Interviewer: The target is an antibiotic biosynthesis monooxygenase from Acidobacteriaceae: MPDNKVILLVEATVKPEHRHLIVAVANESLPLTAAEPGVEVFYQTVRQEDPNRLVFFEVFRSEAAHDFHMQQEYTRKVFKALEGRLDAPPAVTRLTEL

The starting binder is a nanobody, numbered sequentially rather than by an antibody scheme: QVQLVESGGGLVQAGGSLRLSCAVSGRIPDDWGVGWFRQAPGKEREFVAGISLSDGSTYVADSAKGRFTISRDNAKNSVYLQMDSLKPEDTALYYCAAFAALDGWLRGRFPMPYYWGQGTQVTVSS

Folding the sequences together gives this model.
């Protein structure tokens, strides 16, 4: 269905020396993202065993809602903060609700 | 809504050529890239080549360097992968993708694909 939810697991391994900057930028954008009418869930987390392994769990009401989020200046700022600051290739995994 | 539709796959003899096309619709951020990943059976997807939407700069993975060329036709809103000197190990399902290019995207180290096409099969016979 073209209007099905978009459910994402986003994983990034950040360089330890840059972790605090990346987290600060992500936290700055969070209230703006949470205010988007198309966002159902947006959790910014880190693995308990490795504080440099960020894990975002995101649910958008539709592909259009996800597209809207991806075009926002505060979202693009997060992506720019990641530039040059990762230790491993990032991953974006689309999930299907059971 | 972003859509990426691949075409141009098929059967080809080793040493031959194919040209893949990716028709792009919808809005992709203008500082992103569009390009190609491939997946052979039982293997992970791997990056093949990408082109910047902002300045047209290209990046080709080492495994394809010198044999594959990526290009863009803005009038047709399409991205092309010209594959020459094909080898049996190039056999894979080829996906068009749109991605944020992290860590100096022109250097191509960490593409972060967000949008995927459905894939087009390339089979290279010996």
């Amino acid at each position: 269905m073209p209007d099905n939810k978009v459910i994402l697991l986003v994983e990034a391994t950040v360089k330890p020396e840059h972790r605090h900057l990346i987290v600060a930028v992500a936290n700055e954008s969070l209230p703006l993202t949470a205010a988007e009418p198309g966002v159902e869930v947006f959790y910014q987390t880190v693995r308990q065993e490795d504080p440099n392994r960020l894990v975002f769990f995101e649910v958008f009401r539709s592909e259009a809602a996800h597209d809207f989020h991806m075009q926002q200046e505060y979202t693009r700022k997060v992506f720019k903060a990641l530039e040059g600051r990762l230790d491993a290739p990032p991953a974006v995994t689309r999930l299907t609700e059971l | 809504q972003v859509q990426l539709v691949e075409s141009g796959g098929g059967l080809v003899q080793a040493g031959g050529s194919l040209r893949l096309s990716c028709a792009v619709s919808g809005r992709i951020p203008d500082d992103w890239g569009v390009g190609w990943f491939r997946q052979a059976p039982g293997k992970e997807r791997e990056f093949v080549a990408g082109i910047s939407l902002s300045d047209g700069s290209t990046y080709v993975a080492d495994s394809a360097k010198g044999r594959f060329t990526i290009s863009r036709d803005n009038a047709k809103n399409s991205v092309y992968l010209q594959m020459d000197s094909l080898k049996p190990e190039d056999t894979a399902l080829y996906y068009c993708a749109a991605f944020a290019a992290l860590d100096g995207w022109l250097r191509g180290r960490f593409p972060m694909p967000y949008y995927w096409g459905q894939g087009t099969q390339v089979t290279v016979s010996s």

Where do they meet?

Designer: Across target helices, strands and a loop. On the helices, nanobody Asp30 and Asp31 form salt bridges with Arg76, while Trp32 rests against Met70 and Phe79. The nanobody's CDR3 covers Phe79, the strand residues Leu8 and Val92, and the loop around Pro90. All structures and binding outcomes here come from computation, not measurement.

Interviewer: Is p.Phe110Trp, in CDR3, likely to harm binding?

Designer: No, it is likely beneficial. Phe110 lies against target Leu86, Ala88, Pro89 and Pro90. Tryptophan keeps these and also reaches Asp87, so its broader ring probably covers this largely nonpolar loop better. This becomes the best design so far.

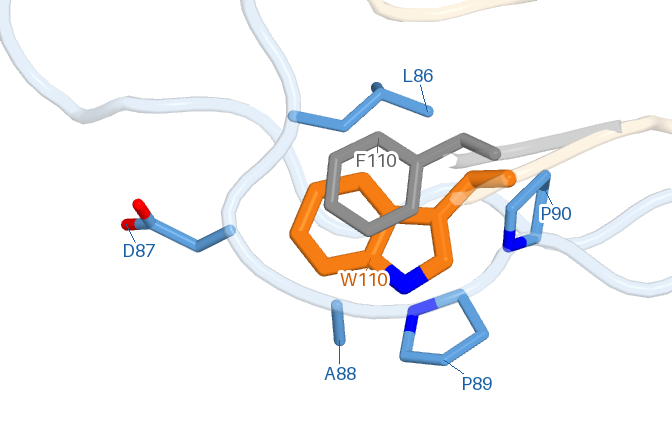
The p.Phe110Trp mutation beside target Leu86 to Pro90, with the old side chain gray, the new one orange and target residues blue. Each close-up shows one of several predicted models, with close polar atoms joined by dashes; the text counts only contacts that most of the models share.

Interviewer: Which way does p.Gly104Tyr, also in CDR3, shift affinity?

Designer: Sharply downward, by prediction. Gly104 only grazes target Glu83 and Gly84, and the mutant has no reliable bound arrangement. The loop, as it stands, may not accommodate a large ring. Glycine stays.

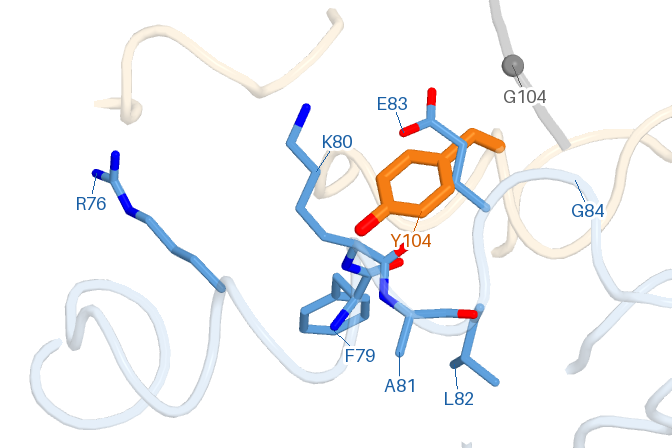
The p.Gly104Tyr mutant laid onto the earlier design's pose, near target Arg76 and Phe79 to Gly84.

Interviewer: Take p.Asp103Gly together with p.Gly104Tyr: better, worse or equivalent?

Designer: A far worse predicted binder. Both original residues skim the target around Glu83 and Gly84, and the mutant cannot be placed with confidence. A flexible glycine next door does not rescue the tyrosine, and neither is kept.

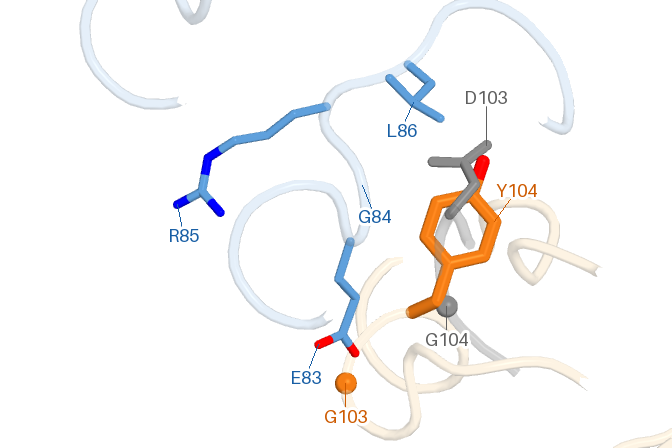
The p.Asp103Gly and p.Gly104Tyr mutations near target Glu83 to Leu86.

Interviewer: What does p.Pro113Leu, further along CDR3, do to the bound state?

Designer: It is predicted to destabilise it greatly, leaving no dependable pose. Pro113 hardly reaches target Val92, so lost contacts do not explain this. Proline remains.

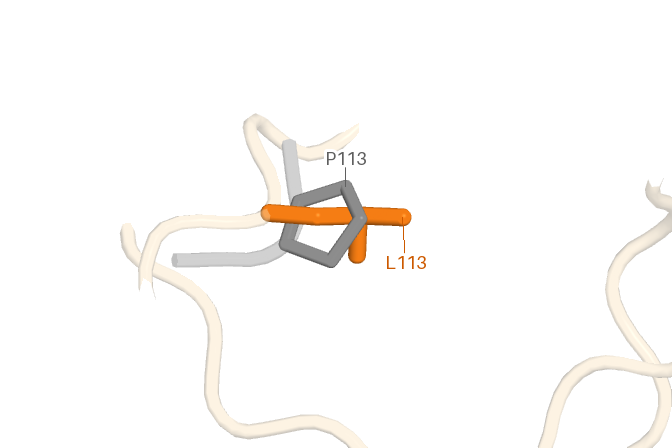
The p.Pro113Leu mutation, with no target residue close enough to draw.

Interviewer: Up, down or flat for p.Ala100Pro, in CDR3?

Designer: Up, the predictions say. Both residues sit against target Phe79. Proline offers a compact nonpolar ring and restricts the backbone, which may hold the loop in a useful shape. It is carried forward.

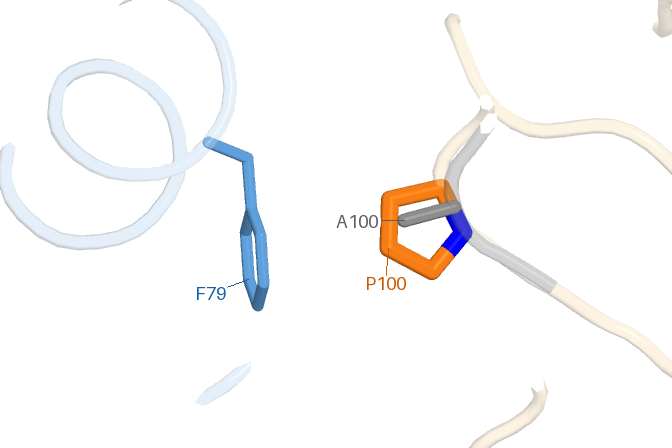
The p.Ala100Pro mutation beside target Phe79.

Interviewer: With Pro100 present, how is p.Gly104Tyr expected to compare with the best design so far?

Designer: Likely comparable. Glycine brushes target Glu83, while tyrosine makes no lasting target contact. The mutation that was so costly before is now tolerated, perhaps because Pro100 changes how the loop sits. With nothing gained, glycine stays.

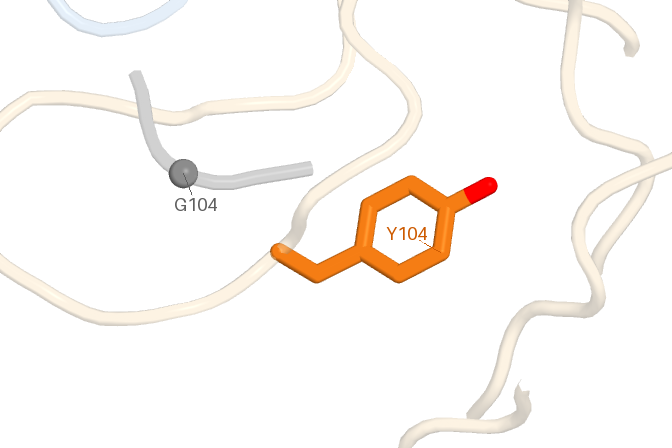
The p.Gly104Tyr mutation, with the old binder laid onto the new pose and no target residue close enough to draw.

Interviewer: Are p.Trp32Phe in CDR1 and p.Arg109Glu in CDR3 likely to be harmful together?

Designer: No, likely beneficial. Trp32 by now touches only target Met70, whereas the smaller phenylalanine meets both Met70 and Phe79. Position 109 has no persistent target contact with either charge. Nanobody Asp31 regains its salt bridge to target Arg76, while Leu102 leaves target Leu82. This mutant cannot separate the two mutations, and both are kept.

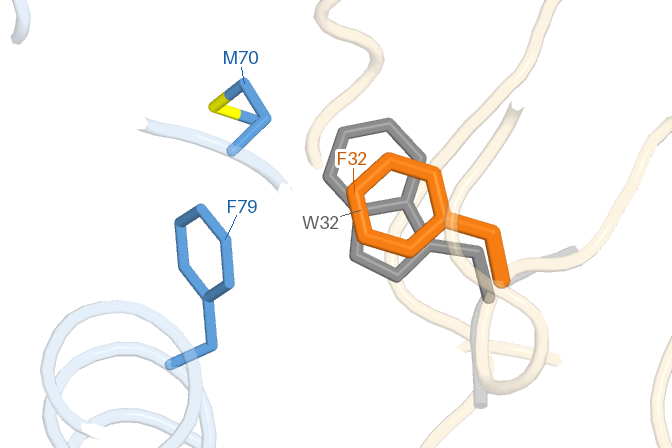
The p.Trp32Phe mutation beside target Met70 and Phe79.

Interviewer: Predict the direction for p.Tyr114His, in CDR3.

Designer: Affinity likely drops steeply. Tyr114 nestles among target Leu8, Met70, Phe79 and Val92, with a backbone hydrogen bond to Arg94. Histidine keeps that bond but trades Leu8 for His66. Nanobody Phe32 and Leu102 lose target Phe79, although Met112 gains it. A smaller, more polar ring probably fills this greasy hollow poorly, so tyrosine stays.

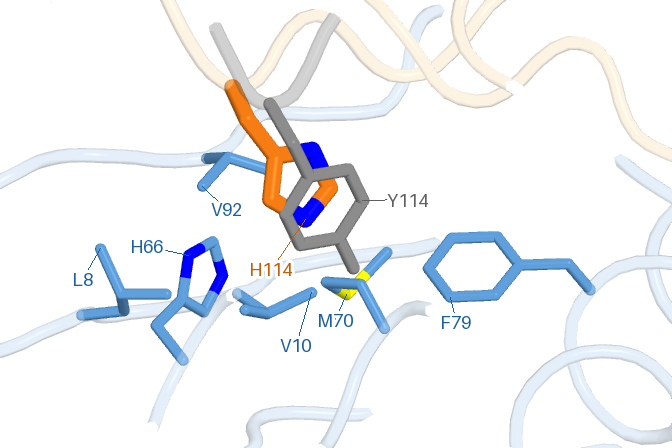
The p.Tyr114His mutation among target Leu8, Val10, His66, Met70, Phe79 and Val92.

Interviewer: Evaluate p.Pro113Met.

Designer: A better predicted binder. Methionine, like proline, scarcely touches target Val92, but the surroundings change. Nanobody Trp105 gains target Phe79, Met112 gains Val10 and Tyr115 gains Arg94, while nanobody Gln1, Val2 and Arg27 release target Glu63, Asp67 and Gln71. CDR3 seems to settle differently. Removing proline cannot be the whole reason, since leucine did badly, albeit in an earlier design. Met113 joins the best design so far.

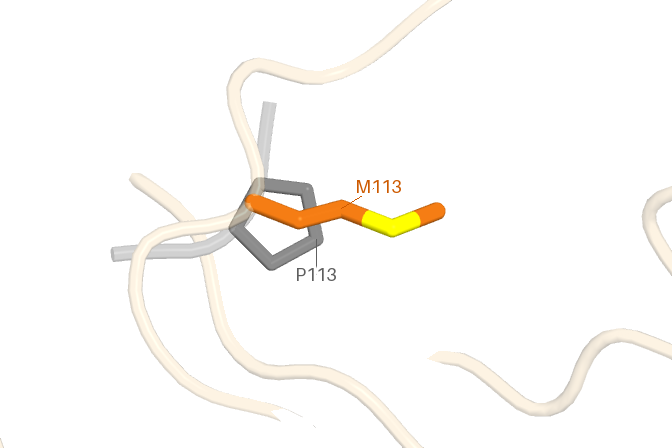
The p.Pro113Met mutation, with no target residue close enough to draw.

Interviewer: How does p.Pro100Tyr affect the bound state?

Designer: It is strongly destabilised in the model. Tyrosine still meets target Phe79, but nanobody Leu102 and Trp105 lose that ring, and Leu102 also loses target Lys80. New contacts from nanobody Gln1, Val2 and Pro29 do not compensate. The bulkier residue probably crowds out its neighbours. Proline stays.

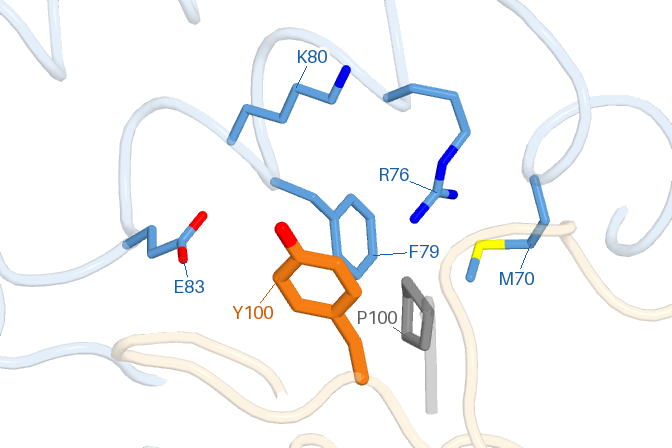
The p.Pro100Tyr mutation near target Met70, Arg76, Phe79, Lys80 and Glu83.

Interviewer: Up, down or flat for p.Asp103His with p.Met113Phe?

Designer: Far down, as computed. His103 makes a backbone hydrogen bond to target Glu83, which aspartate only brushed, and position 113 still just skims target Val92. But the nanobody shifts, and its Met112 and Tyr115 lose target Val10 and Arg94. Either mutation could be responsible, and both are dropped.

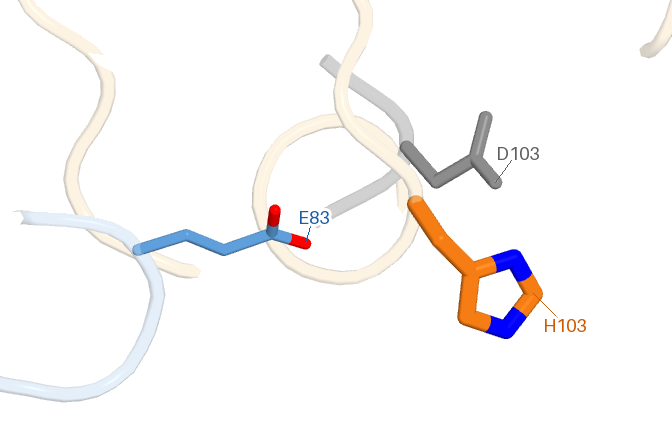
The p.Asp103His mutation beside target Glu83.

Interviewer: What is expected from p.Val34Leu in CDR1 with p.Leu102Phe in CDR3?

Designer: Binding is likely much impaired. Neither residue at 34 holds a target contact. Leu102 lies against target Phe79, Lys80 and Glu83, and phenylalanine loses Glu83. Nanobody Trp105, Met112 and Tyr114 lose target Phe79, Val10 and His66 respectively, while Gln1, Val2 and Arg27 regain their old partners. Added bulk at either position may unseat CDR3. Neither is kept.

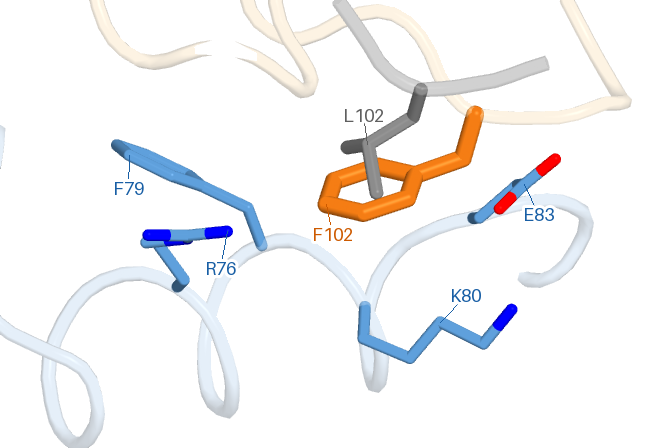
The p.Leu102Phe mutation near target Arg76, Phe79, Lys80 and Glu83.

Interviewer: Is the reversion p.Phe32Trp likely to be harmful?

Designer: Yes, likely very harmful. Both rings touch target Met70, but nanobody Met112 loses target Val10, while Gln1 and Pro29 pick up target Glu63 and Gln71. The larger ring may tilt CDR3 away from the strands. With Glu109 unchanged, this isolates a preference for Phe32 in the current design, and it stays.

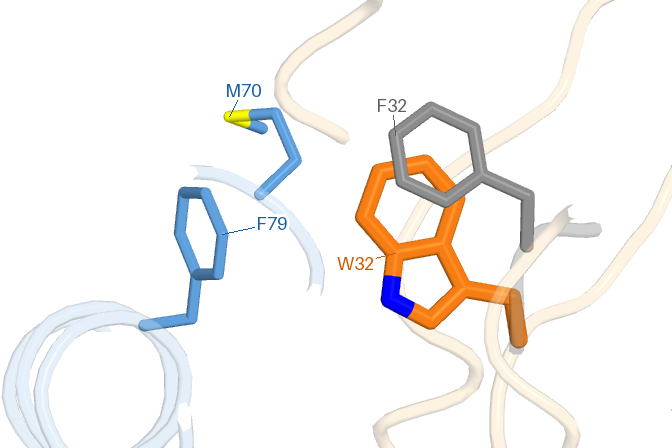
The p.Phe32Trp mutation beside target Met70 and Phe79.

Interviewer: Which way does affinity move with p.Tyr114Asn?

Designer: It likely falls a long way, and no trustworthy pose emerges. Small, polar asparagine presumably cannot replace a ring spanning target Leu8, His66, Met70, Phe79 and Val92, which fits the histidine result. Tyrosine remains.

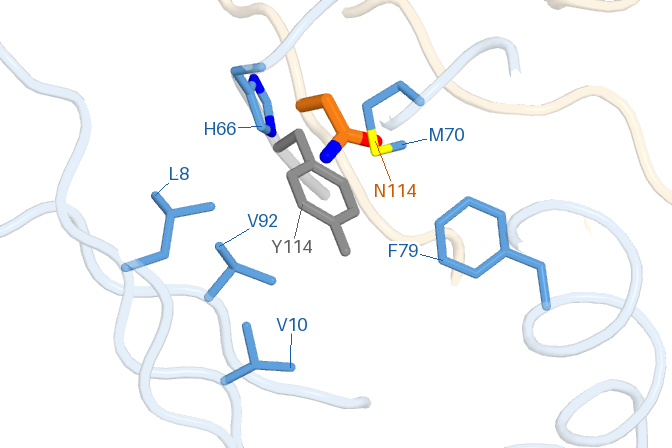
The p.Tyr114Asn mutation among target Leu8, Val10, His66, Met70, Phe79 and Val92.

Interviewer: Better, worse or equivalent with p.Asp31Tyr and p.Trp105Arg?

Designer: Much worse by prediction, with no clear placement on the target. The mutant removes the charge that pairs with target Arg76 and the aromatic ring lying on target Phe79 and Glu83. Either loss could matter, and both mutations are discarded.

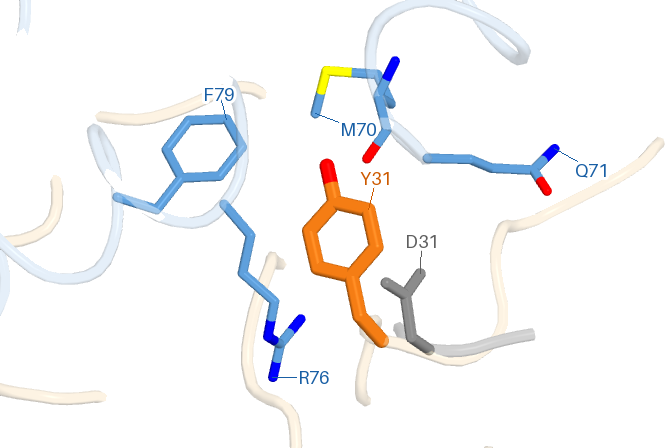
The p.Asp31Tyr mutation, with the mutant laid onto the earlier design's pose, near target Met70, Gln71, Arg76 and Phe79.

Interviewer: And the bound state with p.Asp31Glu plus p.Tyr114His?

Designer: Severely destabilised in the prediction, without a convincing pose. Glutamate preserves the charge that pairs with target Arg76, but histidine again replaces the ring in the hollow by target Leu8. That was already costly alone, so glutamate cannot be judged here. Neither is kept.

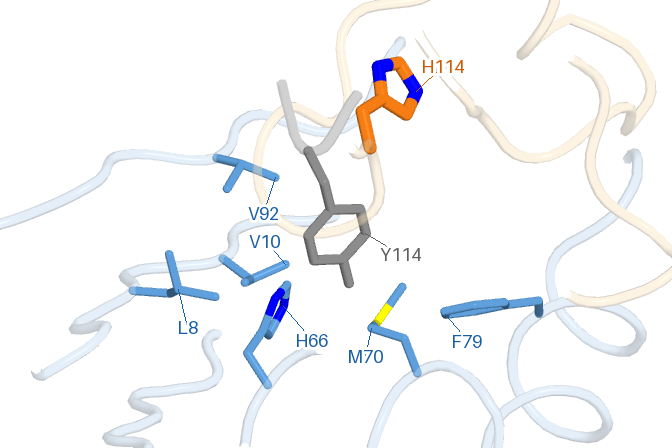
The p.Tyr114His mutation among target Leu8, Val10, His66, Met70, Phe79 and Val92.

Interviewer: Which design is best overall?

Designer: The one carrying p.Trp32Phe, p.Ala100Pro, p.Arg109Glu, p.Phe110Trp and p.Pro113Met. It has a confidently modelled interface and is predicted to bind far better than the start.

Its sequence is: QVQLVESGGGLVQAGGSLRLSCAVSGRIPDDFGVGWFRQAPGKEREFVAGISLSDGSTYVADSAKGRFTISRDNAKNSVYLQMDSLKPEDTALYYCAAFPALDGWLRGEWPMMYYWGQGTQVTVSS

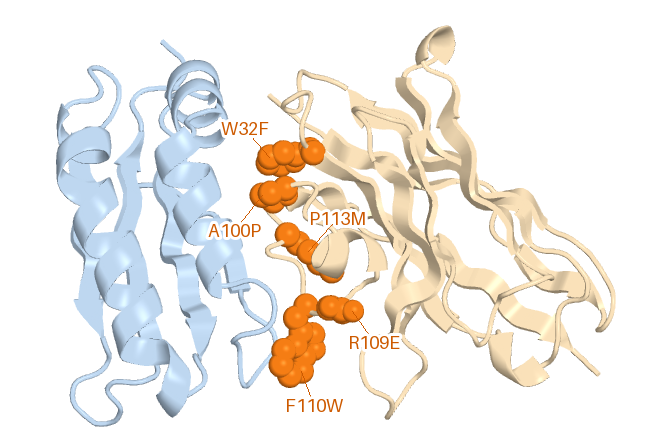
The final complex, with the target pale blue, the binder pale orange and side chains that differ from the start as orange spheres.

Interviewer: What does this target want from a binder?

Designer: The predictions favor broad nonpolar coverage by CDR3. They want a large aromatic, Tyr114, in the hollow between the target's helices and strands, and a wide ring, Trp110, on its Leu86 to Pro90 loop. Compact Pro100, with Leu102 and Trp105, surrounds target Phe79, and Phe32 suits target Met70. Met112 and Tyr115 cover the target's strands, apparently helped indirectly by Met113. At the edges, acidic Asp31 pairs with target Arg76, and the Gly104 backbone bonds to target Glu83.

The predictions argue against smaller polar residues at 114, tryptophan at 32, tyrosine at 100 and, at least in an early design, leucine at 113. They also disfavor gaining contacts near the nanobody's N-terminus at the cost of CDR3's hold on target Phe79 and Val10.